# Tuning a nanobody against a transglutaminase-like cysteine peptidase

The target, a transglutaminase-like cysteine peptidase from Gammaproteobacteria: MEGAVNRRPWRAWLFGLLLTTLASVATASGGATVDSARMERAMVADFGEAGLFMLQRWLDFVESARSLSEQEQLTAVNDFFNTYIEWVEDIVLWGEEDYWSTPMETLGMAAGDCEDYSIAKYMTLRLLGVPNERLRLIYVNAQYRGASVAHMVLGYYPSPTAVPQILDNINPTIVPANQRTDLRPVFSFNDRGLWVGNSAAPAAEPTARLSRWGDVLQRMQQEGFQF

The starting nanobody: QVQLVESGGGLVQAGDSLRLACAASGITSSIHIMGWFRQAPGKEREYIARIKVYTGSTYYADSVKGRYTISRDNAKNTAYLQMNSLKPEDTANYYCAAIGLSLREGRPKRSYYWGQGTQVTVSS

The predicted pose of the binder on its target:
Amino acid sequence: MEGAVNRRPWRAWLFGLLLTTLASVATASGGATVDSARMERAMVADFGEAGLFMLQRWLDFVESARSLSEQEQLTAVNDFFNTYIEWVEDIVLWGEEDYWSTPMETLGMAAGDCEDYSIAKYMTLRLLGVPNERLRLIYVNAQYRGASVAHMVLGYYPSPTAVPQILDNINPTIVPANQRTDLRPVFSFNDRGLWVGNSAAPAAEPTARLSRWGDVLQRMQQEGFQF
Amino acid sequence: QVQLVESGGGLVQAGDSLRLACAASGITSSIHIMGWFRQAPGKEREYIARIKVYTGSTYYADSVKGRYTISRDNAKNTAYLQMNSLKPEDTANYYCAAIGLSLREGRPKRSYYWGQGTQVTVSS
């Protein structure tokens, strides 16, 4: 049940004339994986048994969600993090106003702020097979209780020019961005692109302009993510 | 629950060193992070250092990096803040804080604990 994460026979794919099955091509096109044993060791080291329990809950959730449709996966992932993670600002958790947590750190603390929710949802959907091209983390100015505040949400783009569906911890209902008039996009990014405003075309490489994004990606790899 | 008691504050001169201690008592096995904040008169509370209990990993604010060292004695459930090369701008009330994580009915529950503070005054 868990032995399917390896890419052992991919070197034969260049001559996979008889065995060029469409399923193996689909998995090669966008899969993220996680070395769960490595992540469990890191979690115990940093967060003890309560963190490990939360990680195991998340791993079980990921396995159960693999059979869902992509649209059902959006709802399930949004609901998982909105249910089990408490919103707490980074300054309270880490002593830094602008600390971006990995999904493991967010699960271990059972808490995060808006970017932490969004990063965790993004990576969980990537593990479930949602292509990177359909996902962007969106930095916004949000109207919240009468004030304009910095916020981050996850956008799901069924195509590059589509109005994205918004996954948010403040408003848990997934709706298209044009129904979220409380949000004004400033920039968005994923592991390959950085977009300014609501532009359809990328402006720059995200890790070249966002050092915190490069840092969190590196820490994820150290914790056992492969993407 | 957890109680945090700070000690070691006082009046010192610029350039001196001082060591604060924060003793944790109660259900201390749940503590994952211990840290120190400070608040000078008329200013907002500043997070200055923390230590992860399980790994010993540390973080320091830029204002104190290189001068302050946080450490922990696991057997005594005590965190220490060694403050060297003290400056008048380090004058503040220093608070110990801790974050605990436990399981309650199959859910992680996070708790926040604060000490009452200990005053540090650095004269020129």

The target's site spans helices and loops, mixing nonpolar residues (Phe47, Ala50, Phe53, Met54, Leu93, Trp94, Met109) with charged ones (Asp46, Arg57, Glu86). The nanobody meets it with all three CDR loops and part of its framework. Numbering is sequential along each chain, not by an antibody scheme.

All structures and outcomes here come from computational predictions of the interface, not from measurements.

## 1. R110W

Q: What happens when R110W puts an aromatic side chain into CDR3?

A: The mutation is predicted to be deleterious. Binder Arg110 forms a salt bridge with target Glu86 and hydrogen bonds to the backbone of Met109 and Ala110. Tryptophan cannot supply that charge pair, which may explain why the variant has no reliably modelled pose.

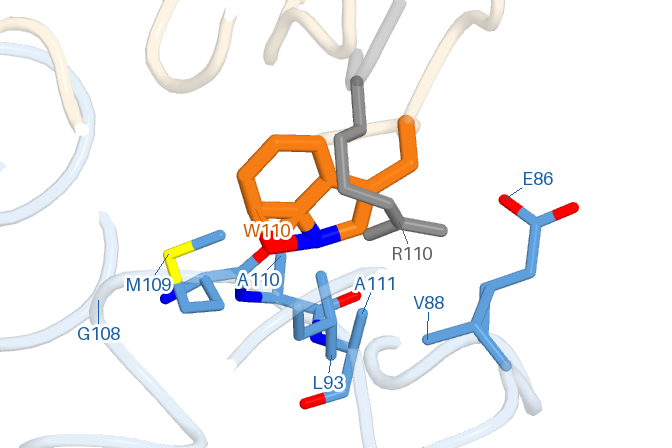
R110W, with the old side chain gray, the new one orange, and target residues including Glu86, Met109 and Ala110 blue. Each close-up shows one of several predicted models, with close polar atoms joined by dashes; the text goes by what most predictions agree on, which may be fewer bonds.

## 2. K52S

Q: How does shortening a CDR2 side chain with K52S work out?

A: It is predicted to be deleterious. Binder Lys52 only grazes target Asp46, Trp94 and Glu105, yet with serine the nanobody's placement becomes uncertain. Lost reach or charge may matter, but such faint contacts explain little.

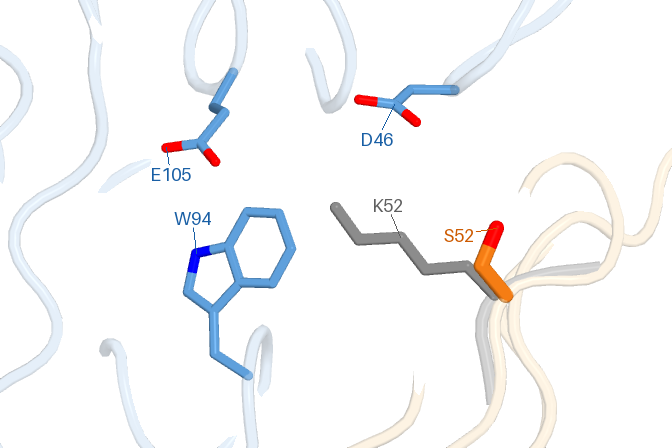
K52S, overlaid on the earlier design's pose, with target Asp46, Trp94 and Glu105.

## 3. T55L, L101F, S102G and R110I

Q: What if T55L in CDR2 joins L101F, S102G and R110I in CDR3?

A: The predicted effect is deleterious. Beforehand, binder Thr55 rests on target Asp46, while binder Leu101 and, faintly, Ser102 touch target Ala50. The variant yields no trustworthy complex. Isoleucine cannot keep the salt bridge to target Glu86, though any of the four mutations could contribute.

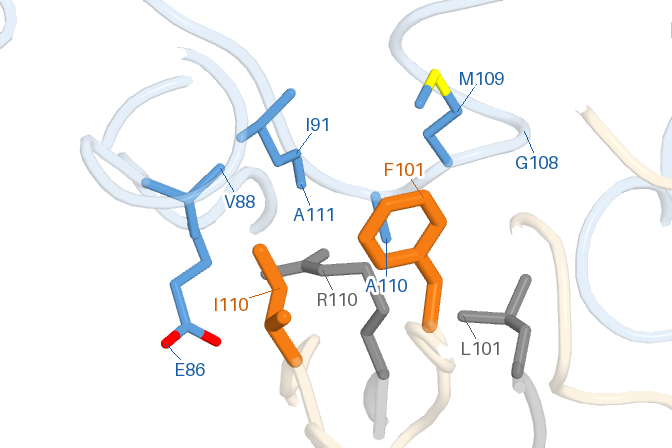
R110I and L101F, with target residues including Glu86, Met109 and Ala110.

## 4. L103I

Q: Does moving a side-chain branch in CDR3, with L103I, matter?

A: Yes, it is predicted to be beneficial, and this variant becomes the running best. Binder Leu103 lies against target Ala50 and Phe53. Isoleucine keeps both contacts and adds Met54, suggesting that its shape better fits this nonpolar helical surface.

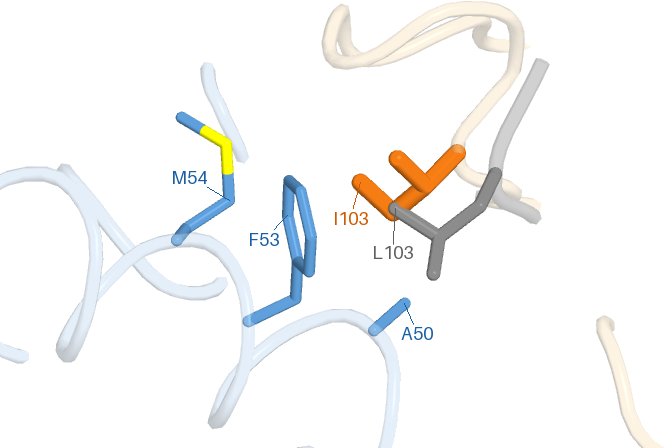
L103I, with target Ala50, Phe53 and Met54.

## 5. H32K and T55S

Q: With L103I in place, what do H32K in CDR1 and T55S in CDR2 do?

A: Together they are predicted to be deleterious. Binder His32 hydrogen-bonds to the backbone of target Phe47, and binder Thr55 leans on target Asp46. A flexible lysine may not reproduce that bond, but the new pose is too uncertain to read, and neither mutation is isolated.

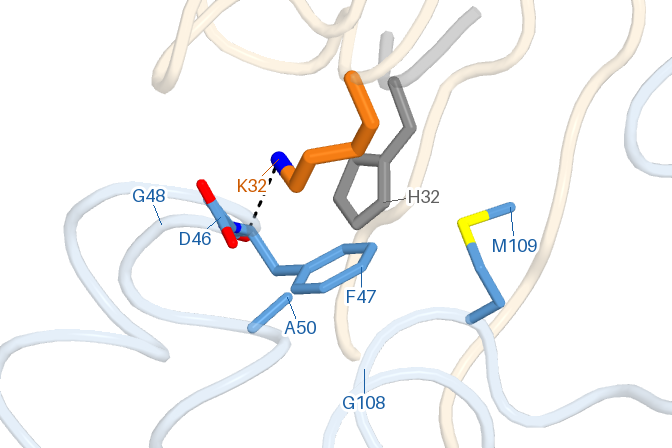
H32K, with target residues including Asp46, Phe47 and Met109.

## 6. K52V, Y54T, G106R and R110K

Q: How do K52V and Y54T in CDR2 fare alongside G106R and R110K in CDR3?

A: This set is predicted to be strongly deleterious, with no dependable pose. In the running best, binder Lys52 brushes target Trp94, and binder Tyr54 covers target Asp46, Phe47 and Gly48. The backbone of binder Gly106 hydrogen-bonds to target Arg57, and binder Arg110 pairs with target Glu86. Losing the aromatic ring, glycine's flexibility or arginine's geometry could each be costly.

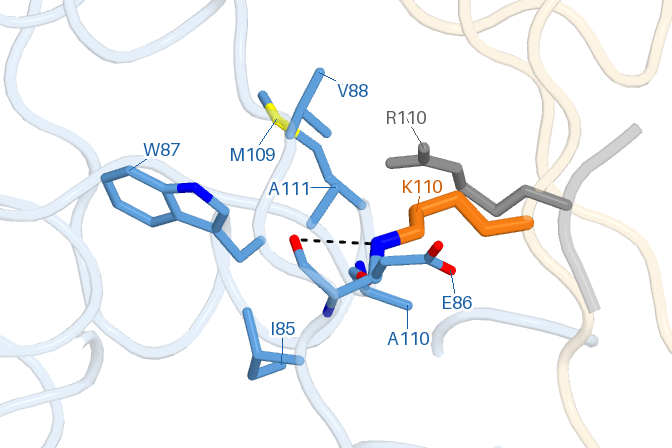
R110K, with target residues including Glu86 and Ala111.

## 7. L101F

Q: What does the CDR3 mutation L101F do by itself?

A: Alone, it is predicted to be deleterious. Binder Leu101 nestles against target Ala50 and Ala110. With phenylalanine the complex cannot be modelled confidently, perhaps because a rigid ring suits that space less well.

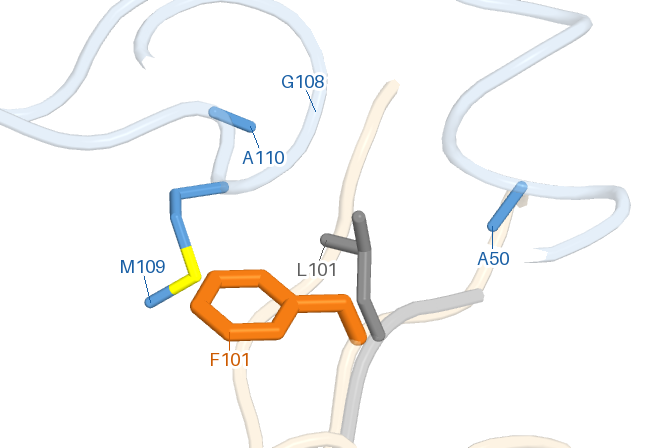
L101F, with target Ala50, Gly108, Met109 and Ala110.

## 8. I99L and L101F

Q: And if L101F comes with I99L, also in CDR3?

A: Again the prediction is deleterious. Binder Ile99 skims target Val92, whereas its replacement rests on Met109. Binder Phe101 keeps target Ala50 and Ala110 and adds Met54, while binder Tyr47 and Pro108 gain target Leu93 and Tyr84, respectively. These gains do not explain the outcome: more contact need not mean a better fit.

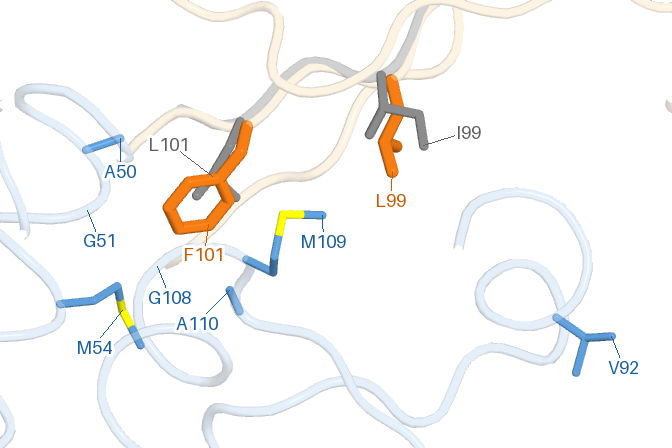
L101F and I99L, with target residues including Ala50, Met54, Val92 and Met109.

## 9. H32N and K52L

Q: What comes of pairing H32N in CDR1 with K52L in CDR2?

A: The pair is predicted to be beneficial, and both join L103I in the running best. Binder Asn32 gives up histidine's hydrogen bond to target Phe47 and only brushes Met109. Binder Leu52 packs against target Met109, where lysine merely grazed Trp94, and binder Pro108 gains target Tyr84.

Leucine plausibly offers methionine a nonpolar partner with more reach than serine or valine, although the credit cannot be divided between the two mutations.

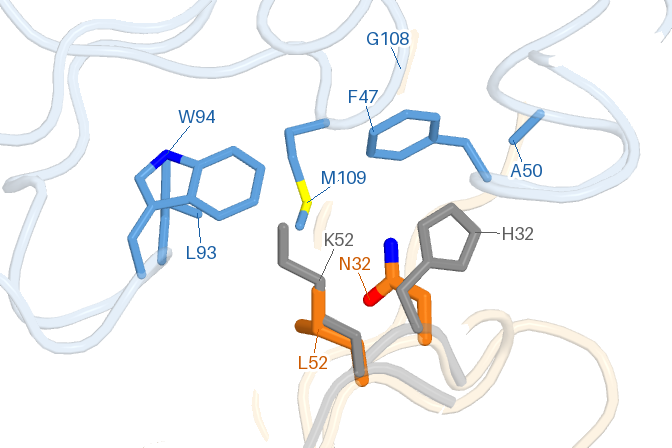
K52L and H32N, with target residues including Phe47, Trp94 and Met109.

## 10. Y112E

Q: What follows when Y112E trades a CDR3 ring for a negative charge?

A: The mutation is predicted to be strongly deleterious. Binder Tyr112 lightly touches target Glu86 and Val88, while the new glutamate finds no steady partner. Binder Tyr59 and Arg110 lose hydrogen bonds to the backbones of target Gly95 and Ala110, respectively, though contacts appear at target Leu93 and Thr83. In this pose, an acid near target Glu86 may unsettle the interface.

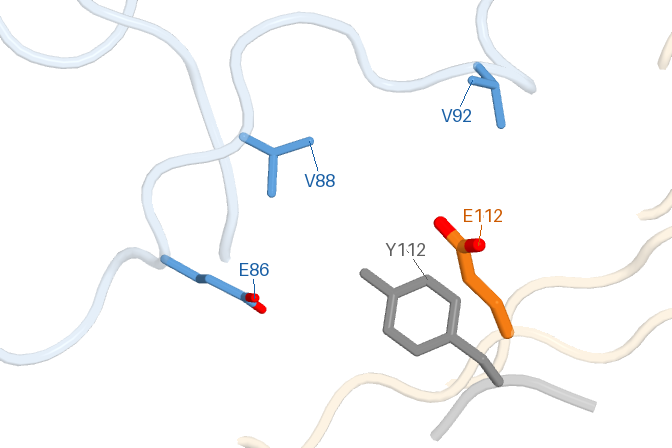
Y112E, with target Glu86, Val88 and Val92.

## 11. L101N

Q: How does CDR3 respond to L101N, a polar replacement of similar size?

A: A strongly deleterious effect is predicted, and no convincing pose emerges. Binder Leu101 sits against target Ala50 and Ala110, whose methyl groups offer an amide no hydrogen bonds. Taken with L101F, this suggests that both shape and nonpolar character matter here.

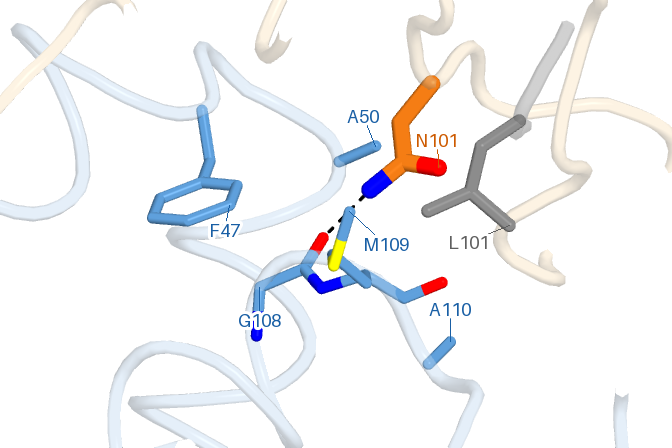
L101N, with target residues including Ala50 and Ala110.

## 12. I31L, T55S, S57K and Y112E

Q: What about combining I31L in CDR1, T55S and S57K in CDR2, and Y112E in CDR3?

A: The combination is predicted to be beneficial, and all four enter the running best. Binder Ser55 keeps threonine's packing against target Asp46, adding a hydrogen bond to it and a backbone-to-backbone bond with target Ala45. Binder Lys57 forms a salt bridge with that same aspartate, where serine had no steady contact. Binder position 31 has no lasting contact before or after, and Glu112 now grazes target Trp94.

The pose shifts: binder Leu52 gains target Asp46 and binder Ala97 gains target Trp94, while hydrogen bonds to target Gly95 and Met109 disappear. The new bonds around Asp46 may account for the benefit, but no mutation is isolated. T55S and Y112E both appear in earlier deleterious variants, so context seems to matter.

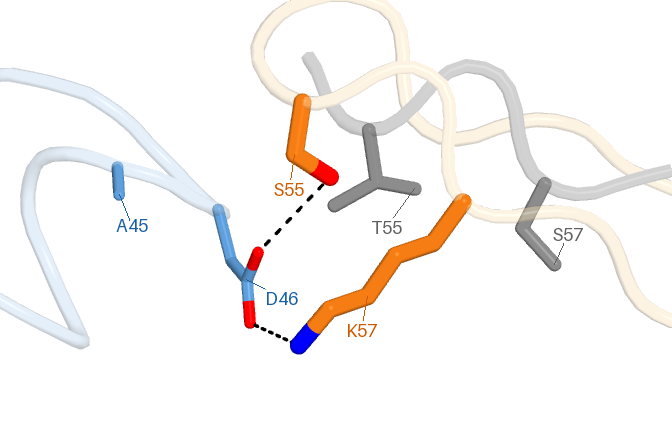
T55S and S57K, with target Ala45 and Asp46.

## 13. Y54A and L101N

Q: In this new setting, what do Y54A in CDR2 and L101N in CDR3 do?

A: They are predicted to be strongly deleterious, leaving the pose unresolved. Alanine removes the ring that covers target Asp46, Phe47 and Gly48, and asparagine replaces the leucine against target Ala50 and Ala110. Because L101N alone already fares badly, the cost of Y54A remains unknown.

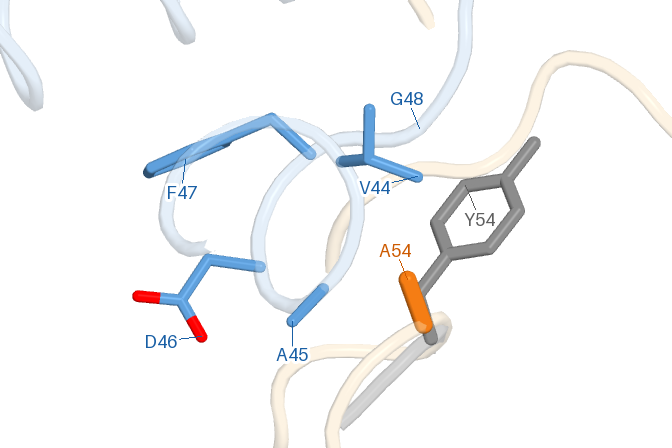
Y54A, with target residues including Asp46, Phe47 and Gly48.

## 14. I33F

Q: What is the effect of enlarging a nonpolar CDR1 residue with I33F?

A: It is predicted to be strongly deleterious. Binder Ile33 touches both target Trp94 and Met109, whereas phenylalanine retains only Met109. The compact, branched side chain probably fits between them better than a flat ring.

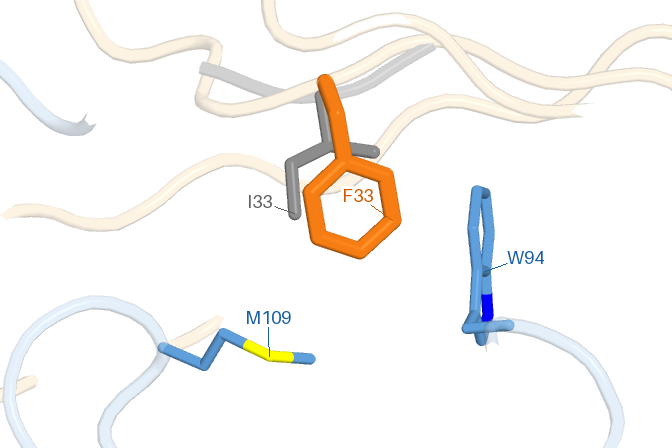
I33F, with target Trp94 and Met109.

## What the predictions favor

The overall best is variant 12: QVQLVESGGGLVQAGDSLRLACAASGITSSLNIMGWFRQAPGKEREYIARILVYSGKTYYADSVKGRYTISRDNAKNTAYLQMNSLKPEDTANYYCAAIGLSIREGRPKRSEYWGQGTQVTVSS

It carries I31L, H32N, K52L, T55S, S57K, L103I and Y112E. Its interface is confidently modelled and predicted to be far better than the starting one.

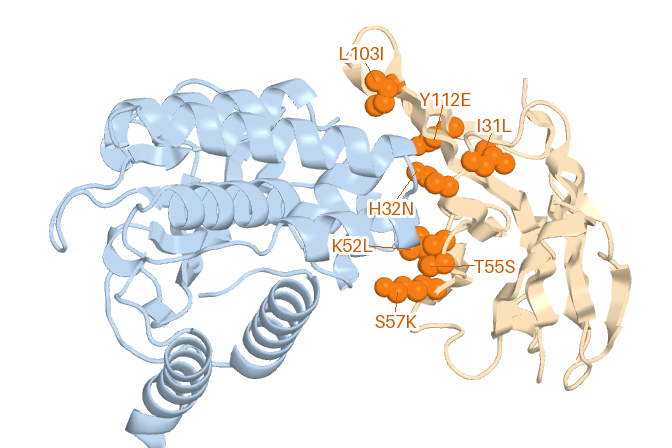
The whole final complex, with the target pale blue, the binder pale orange and side chains that differ from the start as orange spheres.

The predictions favor branched, nonpolar side chains on the target's hydrophobic surfaces: binder Ile33 against target Trp94 and Met109, binder Leu101 against target Ala50 and Ala110, and binder Ile103 against target Ala50, Phe53 and Met54. Binder Phe37, Tyr47, Arg50, Ala97 and Ile99 also surround target Trp94.

They also favor polar partners for the target's charges. Binder Ser55 and Lys57 bond to target Asp46, with binder Leu52 and Tyr54 packed alongside. Binder Arg110 pairs with target Glu86, and the backbone of binder Gly106 meets target Arg57.

They disfavor phenylalanine at binder positions 33 and 101, asparagine at 101, serine at 52 and the tested replacements of Arg110. Glutamate at 112 is tolerated only alongside other mutations, in a shifted pose.